Designing a small helical binder for a rhodanese-like protein

The target is thiosulfate sulfurtransferase/rhodanese-like domain-containing protein 3, isoform X1, from Neoptera, or possibly one domain of it.

Target sequence: MPWFGYVVPGRFQRSEIGPFITTRRTMSSTGSRDLHYDDIVSLSSKKEIILIDVREPDEIQETGKLPGSTHIPLGDVPNALNLNDGAFKEKYGIEKPGLDAPIVFSCRSGKRSNVALQKALALGFSNSRHYAGGWLDWEKNTK

Its site is mostly helical. Leu74, Gly75, Pro78 and Val115 form a nonpolar patch, with Arg108, Ser109, Lys111 and Arg112 toward one end and Gln118, Lys119, Ala122 and Leu123 toward the other. Glu56 and Glu59 add negative charge.

The starting binder has 63 residues and meets the site with the first two of its three helices.

Starting sequence: SFNELLNEMIKFVQELSKEFGLSSDEKDQVYYEVEQELSKNNPTLEDLEKEKKIQQKKIKKKQ

This is the structural model for those sequences.
Amino acid sequence: MPWFGYVVPGRFQRSEIGPFITTRRTMSSTGSRDLHYDDIVSLSSKKEIILIDVREPDEIQETGKLPGSTHIPLGDVPNALNLNDGAFKEKYGIEKPGLDAPIVFSCRSGKRSNVALQKALALGFSNSRHYAGGWLDWEKNTK
Amino acid sequence: SFNELLNEMIKFVQELSKEFGLSSDEKDQVYYEVEQELSKNNPTLEDLEKEKKIQQKKIKKKQ
């Protein structure tokens, strides 16, 4: 098979260039802790975030959880984050996030995940963020 | 105590949703409105109880 080493002149063009991309502002949709579809795809594929879907069980039964996420219903988030490491891993199947962990909460529309985000921040999980568009945005971008 | 307020909010919205059969959009809106109220300066349990009554009244009128 021929190797396509895509050595394209100027190919090192990364997202940090392009003044239009770096200077484009979306006034109300850009918070320091708001993530969007492209962020979720990029960060999740690189395993740089811990994605938590906080929707209710019946929503998960209907659509499946957000791909790559761990399901923790919003009402369980306070108790989950207070479990010891062993109990958390036993219940949810992943290592309990440390206080500096890059947690990203997601729900249907971004409202419940913002609640989960505020709870996590109050408990000292200071690197937490949320997927502002949630499942609705994911579905729009993947259908 | 802020964590206690968040726990009470989550519990309230789940109970409200179960009692009145709220749609996903209605539940999201209640979470938003209560969270907005609790983001004001120095929220207390009394503030949350006041907001709970406001939300219950709103939902009852929509029925």
């Amino acid at each position: 098979m021929p190797w396509f080493g895509y050595v394209v002149p100027g190919r090192f063009q990364r997202s940090e260039i392009g003044p239009f991309i770096t200077t484009r502002r979306t006034m109300s949709s850009t918070g320091s802790r708001d993530l969007h579809y492209d962020d979720i795809v990029s960060l999740s594929s690189k395993k740089e975030i811990i994605l938590i879907d906080v929707r209710e069980p019946d929503e998960i039964q209907e659509t499946g959880k957000l791909p790559g996420s761990t399901h923790i219903p919003l009402g369980d988030v306070p108790n989950a984050l207070n479990l010891n490491d062993g109990a958390f891993k036993e219940k949810y199947g992943i290592e309990k996030p440390g206080l500096d962990a890059p947690i990203v909460f997601s729900c249907r529309s971004g409202k419940r995940s913002n609640v989960a985000l505020q709870k996590a921040l109050a408990l000292g999980f200071s690197n937490s963020r949320h997927y502002a568009g949630g499942w609705l945005d994911w579905e729009k971008n993947t259908k | 105590s802020f964590n206690e307020l968040l726990n009470e909010m989550i519990k309230f919205v789940q109970e409200l949703s179960k009692e009145f059969g709220l749609s996903s959009d209605e539940k999201d809106q209640v979470y938003y409105e209560v969270e907005q109220e609790l983001s004001k300066n120095n929220p207390t349990l009394e503030d949350l109880e006041k907001e709970k009554k406001i939300q219950q009244k709103k939902i009852k009128k929509k029925q």

Every structure and binding outcome here is predicted by computer, not measured. Each step makes substitutions in the parent, the best binder so far, and is judged against it.

1. Problem: Binder Asp28 forms salt bridges with target Arg108 and Arg112, hydrogen-bonds to Ser109 and, like binder Tyr32, rests against Lys111. What affinity change is expected from D28G with Y32Q? Solution: A decrease. The variant has no reliable placement, and the parent stays. Glycine removes a well-matched negative charge and tends to destabilize helices, though losing the tyrosine ring may also contribute.

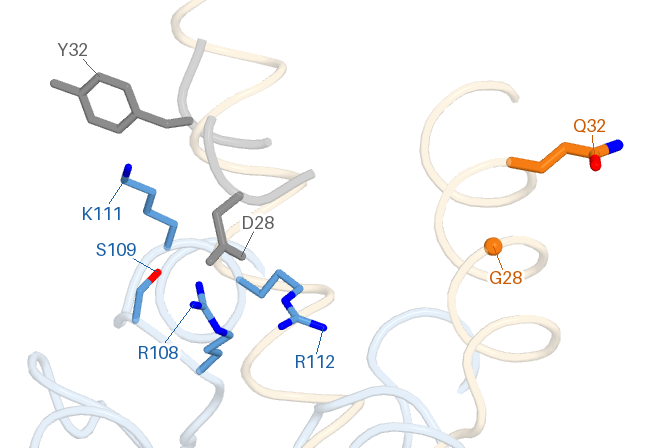
D28G and Y32Q overlaid on the parent's pose near target Arg108, Ser109, Lys111 and Arg112, with old side chains gray, new ones orange and target residues blue. Dashes in these pictures mark polar contacts in a single prediction; a bond that most other predictions lack is treated as absent in the text.

2. Problem: Binder Ser24 lies against target Arg108, while binder Gln29 has no lasting contact. Briefly, what do S24A and Q29R do to predicted binding? Solution: Very little, so the parent stays. Ala24 still meets Arg108 and Arg29 remains unengaged, suggesting that the serine hydroxyl is dispensable here.

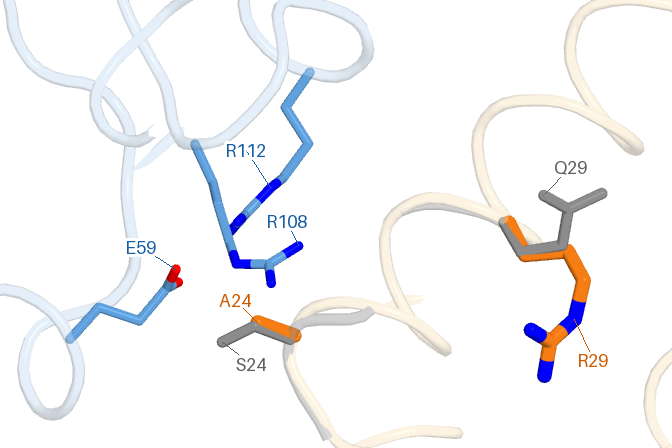
S24A and Q29R near target Glu59, Arg108 and Arg112, with the parent overlaid on the new pose.

3. Problem: Binder Ile10 sits on target Leu74, Gly75, Pro78 and Val115, and binder Gln29 is free. With I10A and Q29F, would the modelled binder hold on more firmly? Solution: No, less firmly, and its position becomes uncertain. Since position 29 has already tolerated arginine, the likelier cause is that alanine is too small to cover the nonpolar patch.

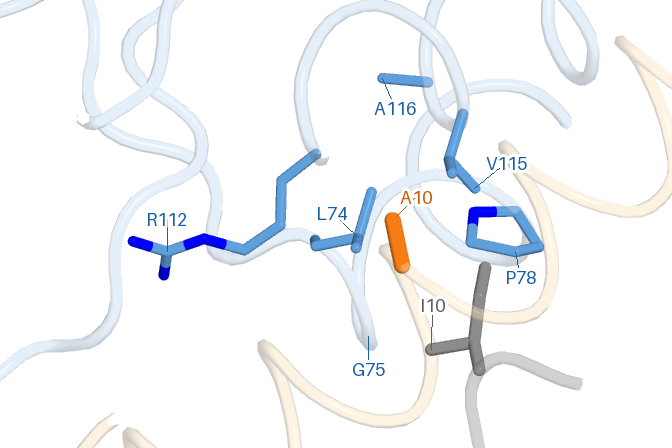
I10A overlaid on the parent's pose beside target Leu74, Gly75, Pro78 and Val115.

4. Problem: Binder Phe2 contacts target Ala122, and binder Ser24 contacts target Arg108. Would F2L with S24D make predicted binding any different? Solution: No, essentially no different, and neither is kept. Leu2 only grazes Ala122. Asp24 stays against Arg108 but approaches the like charge of target Glu59, so attraction and repulsion may cancel.

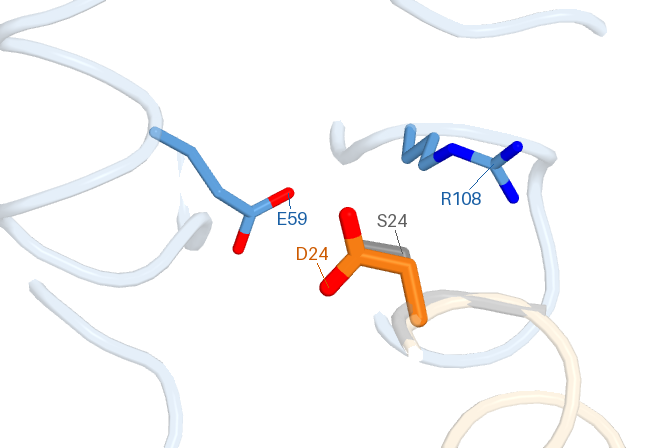
S24D with target Glu59 and Arg108.

5. Problem: Binder Ile10 covers the nonpolar patch, and binder Gln14 just brushes target Glu56 and Gly75. What affinity change is expected from I10M with Q14E? Solution: A decrease, with no dependable pose. Flexible methionine may fit the patch less snugly than branched isoleucine. Glu14 also brings negative charge toward Glu56, and this step cannot separate the effects.

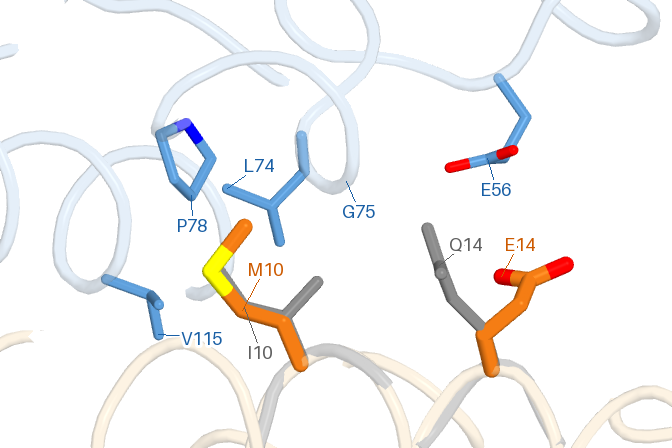
I10M and Q14E overlaid on the parent's pose near target Glu56, Leu74, Pro78 and Val115.

6. Problem: Binder Asn3 makes a backbone hydrogen bond with target Lys119 and touches Ala122 and Leu123. Binder Tyr31 lies across target Leu74, Arg112 and Val115. How do N3Q and Y31M affect predicted binding? Solution: They impair it, leaving the placement unresolved. Methionine lacks the broad ring that can cover both nonpolar side chains and arginine, a plausible cost, although the longer Gln3 could also fit poorly.

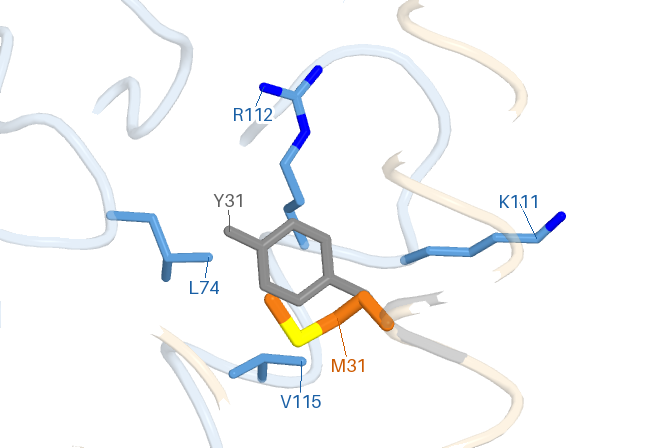
Y31M overlaid on the parent's pose among target Leu74, Lys111, Arg112 and Val115.

7. Problem: Binder Asn7 touches target Pro78 and hydrogen-bonds to Lys119. Binder Lys27 sits near target Arg112, which is also positive. With N7D and K27Q, would the modelled grip be firmer? Solution: Yes, far firmer, and this variant becomes the parent. Asp7 forms a salt bridge with Lys119, and Gln27 hydrogen-bonds to Arg112. As the binder shifts, its Leu6 reaches target Gln118, while its Ser24 and Glu35 leave target Arg108 and Val115, respectively. Adding an attraction and removing a repulsion probably both suit this positive surface, though their shares are unknown.

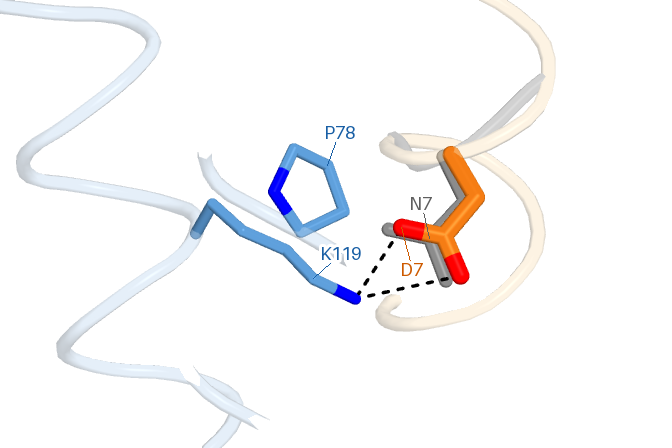
N7D near target Pro78 and Lys119, with the previous parent overlaid on the new pose.

8. Problem: Binder Met9 rests on target Val115, and binder Leu38 has no steady partner. Would M9V with L38D alter predicted binding? Solution: Yes, it is much weaker. The binder moves, with Val9 meeting target Phe20 and Asp38 meeting target Ile21, both outside the site. Binder Gln14 and Gln27 lose hydrogen bonds to target Glu56 and Arg112, respectively. Valine may be too short to reach Val115, and a charge replacing leucine could disturb the binder's own packing.

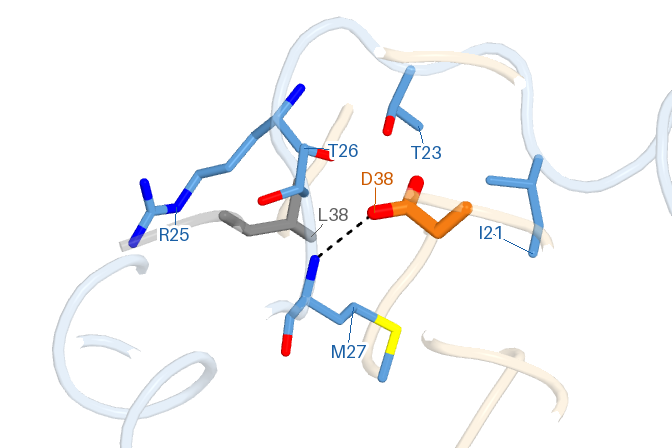
L38D near target Ile21, Thr23 and Arg25, with the parent overlaid on the new pose.

9. Problem: Binder Asp28 now bonds with target Ser109 and Arg112, and both it and binder Tyr32 touch target Lys111. What affinity change is expected from D28W with Y32Q? Solution: A large decrease. The binder adopts a different pose, with Trp28 on target Leu121 and Ala122 and Gln32 unengaged. A bulky, neutral ring seems ill suited to the aspartate's polar niche, but Y32Q again clouds the attribution.

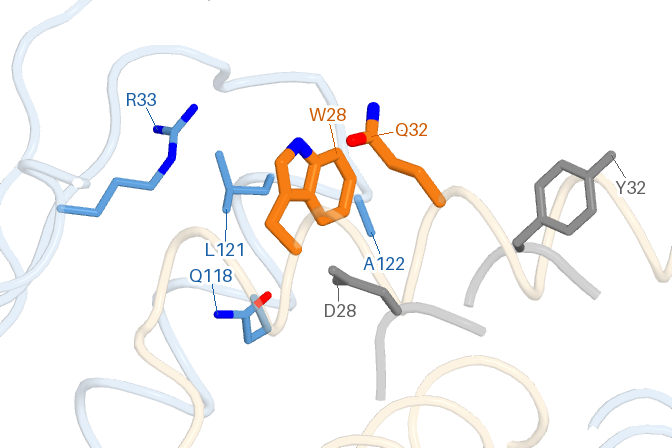
D28W and Y32Q with target Arg33, Gln118, Leu121 and Ala122, the parent overlaid on the new pose.

10. Problem: Neither Glu35, in the binder's second helix, nor Asn42, in a binder loop, steadily touches the target. What do E35K and N42Q do to predicted binding? Solution: They impair it severely, and no trustworthy pose emerges. Lost contacts cannot explain this, though reversing a charge near a positive target surface may introduce repulsion.

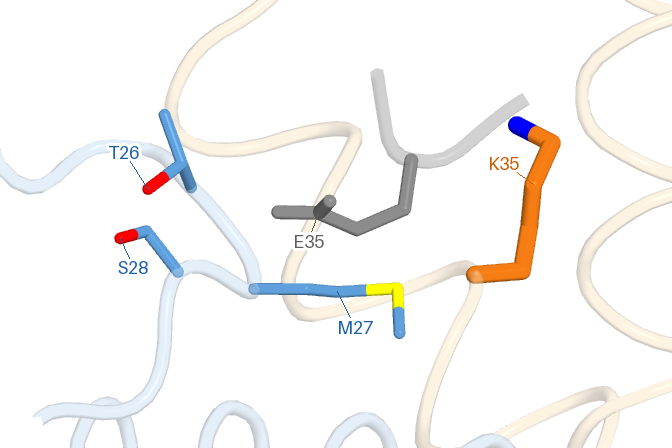
E35K overlaid on the parent's pose near target Thr26, Met27 and Ser28.

11. Problem: Binder Gln27 hydrogen-bonds to target Arg112, while binder Asn42 is free. With Q27W and N42M, would the modelled binder hold on more firmly? Solution: No, far less firmly. Trp27 leans on target Glu56, and Met42 skims target Gln118. The pose shifts, separating binder Met9 from target Val115 and binder Ile10 from target Leu74. The large ring may lever the binder off the nonpolar patch, at a cost that new contacts elsewhere do not repay.

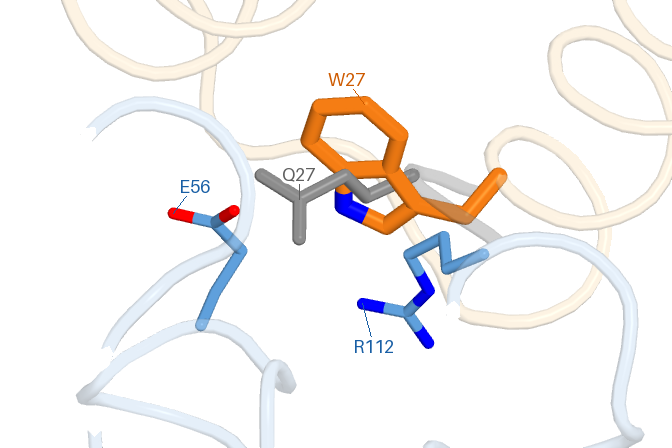
Q27W with target Glu56 and Arg112.

12. Problem: Binder Phe2 now lacks a steady contact, while binder Leu6 nestles against target Gln118 and Lys119. Would F2V with L6F change predicted binding? Solution: Yes, it is weaker. Val2 is unengaged, and Phe6 keeps Gln118 but loses Lys119. The binder shifts, breaking its Gln27 bond to target Arg112. Phenylalanine may be too bulky for the space leucine fills.

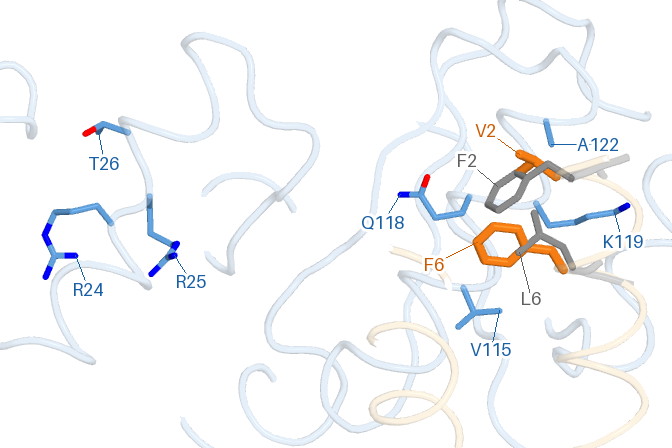
L6F and F2V near target Val115, Gln118, Lys119 and Ala122.

13. Problem: Binder Ile10 contacts target Leu74, Pro78 and Val115, and binder Gln27 bonds to target Arg112. What affinity change is expected from I10L with Q27N? Solution: A large decrease. Leu10 keeps the same partners, but the shorter Asn27 hardly reaches Arg112. Binder Gln14 loses its bond to target Glu56, while binder Asp28 regains target Arg108. Small differences in shape and reach may matter, but the contacts do not explain so large a loss.

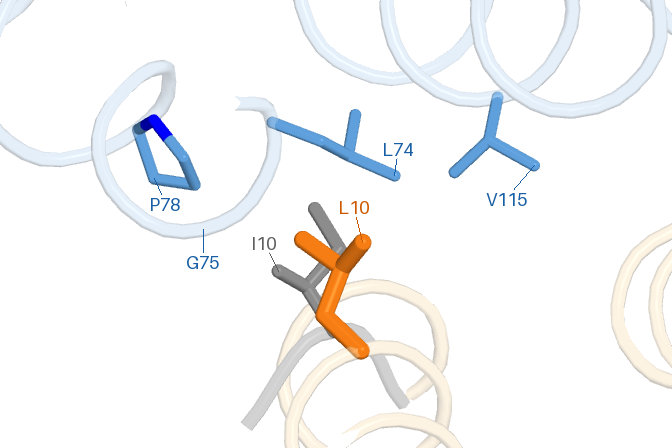
I10L against target Leu74, Gly75, Pro78 and Val115.

14. Problem: Binder Asp7 pairs with target Lys119, and binder Asp28 engages target Ser109, Lys111 and Arg112. How do D7E and D28Y affect predicted binding? Solution: They impair it greatly, and the binder cannot be placed with confidence. Glu7 preserves charge while adding length, whereas Tyr28 removes charge and adds bulk. Suspicion falls mainly on position 28, as every variant lacking its aspartate has fared worse.

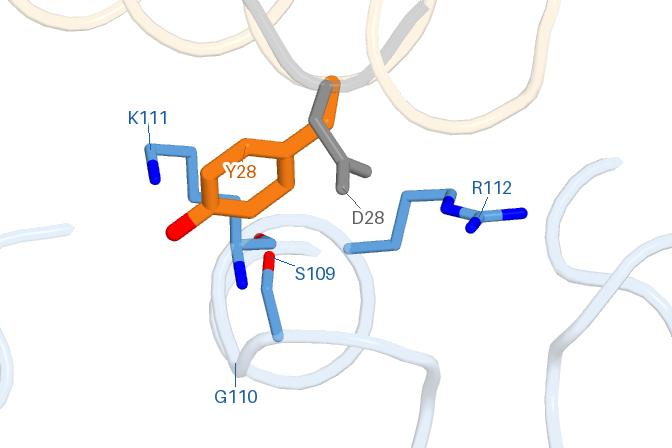
D28Y overlaid on the parent's pose beside target Ser109, Gly110, Lys111 and Arg112.

15. Problem: Binder Gln27 bonds to target Arg112, and binder Tyr31 spans target Leu74, Arg112 and Val115. With Q27Y and Y31H, would the modelled hold be firmer? Solution: No, much looser. Yet Tyr27 hydrogen-bonds to target Glu56 and touches Arg112, and His31 retains the tyrosine's partners, so the contacts offer little explanation. The smaller, more polar histidine may cover the nonpolar surface less well.

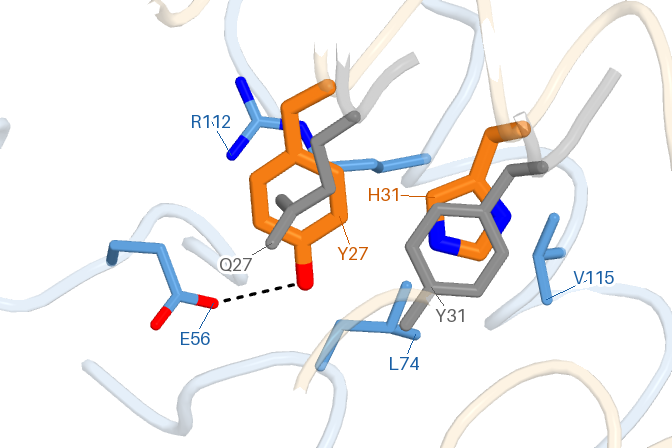
Y31H and Q27Y with target Glu56, Leu74, Arg112 and Val115.

16. Problem: Binder Gln14 hydrogen-bonds to target Glu56 and touches Gly75, while binder Glu35 has no steady partner. Would Q14E with E35L change predicted binding? Solution: Yes, it is stronger, and this variant becomes the parent. Leu35 settles against target Asn114, Val115 and Gln118. Glu14 hydrogen-bonds to the backbone of Gly75, despite the like charge of Glu56 nearby. Extra nonpolar coverage plausibly drives the gain, but neither substitution is tested alone. Q14E also appears in the weaker variant of step 5, so its own value remains unclear.

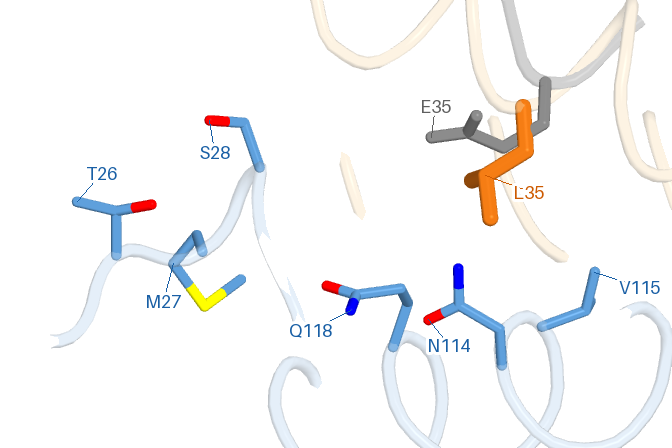
E35L with target Asn114, Val115 and Gln118.

17. Problem: Binder Gln27 now only grazes target Glu56 and Arg112, and Lys53, in the binder's third helix, has no steady contact. What affinity change is expected from Q27L with K53R? Solution: A decrease. Arg53 stays unengaged, while Leu27 presses against Glu56 and Arg112. The pose shifts, and despite new contacts elsewhere, binder Ile10 loses target Leu74 and binder Glu14 loses its bond to target Gly75. A nonpolar side chain probably sits poorly between these charges.

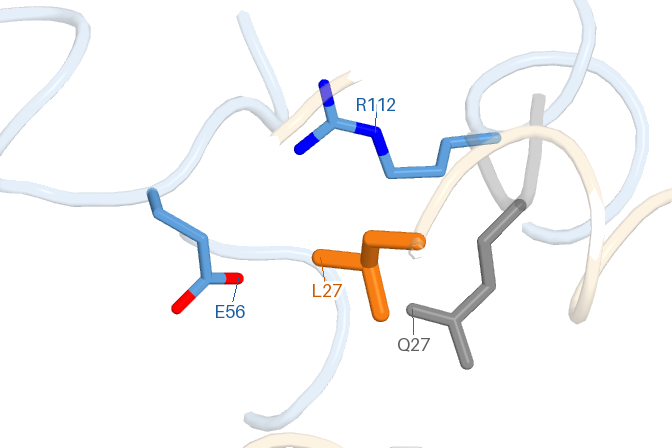
Q27L near target Glu56 and Arg112, with the parent overlaid on the new pose.

18. Problem: Binder Ser23, in a loop, and binder Glu51, in the third helix, have no steady target contacts. What do S23T and E51Q do to predicted binding? Solution: Essentially nothing, and the parent stays. Both new residues remain unengaged, as might be expected of mild changes outside the interface.

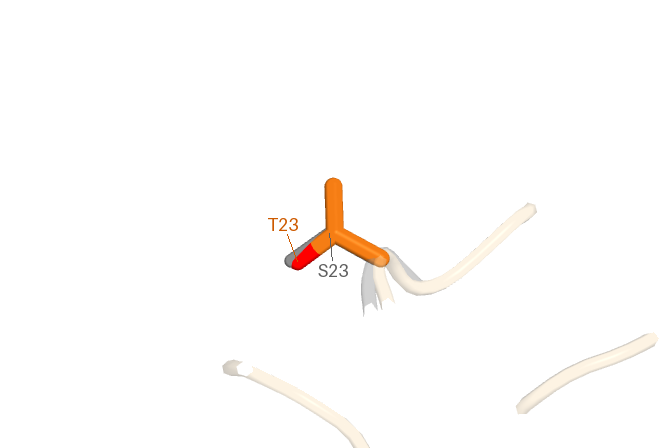
S23T, with no target residue close enough to be drawn.

The best design is the variant from step 16, carrying N7D, Q14E, K27Q and E35L. It is predicted to bind far better than the starting binder, with a confidently modelled interface.

Final sequence: SFNELLDEMIKFVEELSKEFGLSSDEQDQVYYEVLQELSKNNPTLEDLEKEKKIQQKKIKKKQ

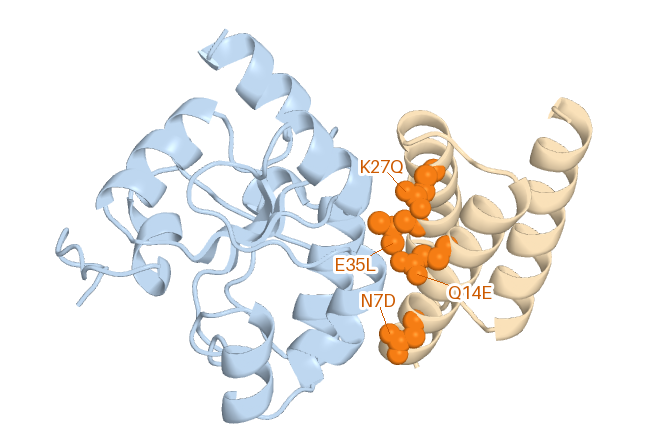
The final complex, with the target pale blue, the binder pale orange and side chains that differ from the start as orange spheres.

What does this target want from a binder? Because substitutions come in pairs, individual preferences are inferences. The predictions favor a nonpolar center: binder Ile10 and Tyr31 over the target's Leu74 and Val115, supported by Met9 and Leu35, with a moderately sized Leu6 against target Gln118 and Lys119.

Around that center, they favor short acidic side chains facing the target's positive charges: binder Asp7 at Lys119, Asp25 at Arg108, and Asp28 at Arg112 and Ser109. Binder Asn3 adds hydrogen bonds to target Lys119, Glu14 bonds to the target's Gly75 backbone, and Tyr32 rests on target Lys111. Binder position 27 does best with neutral, polar glutamine, while positions 23, 24 and 51 appear to tolerate the changes tried.

The predictions argue against positive charge at binder positions 27 and 35, rings or leucine at 27, extra bulk at 6, and replacing Ile10, Asp28 or Tyr31. Even similar side chains deserve caution, since a variant can keep the same neighbors and still be predicted to bind much more weakly.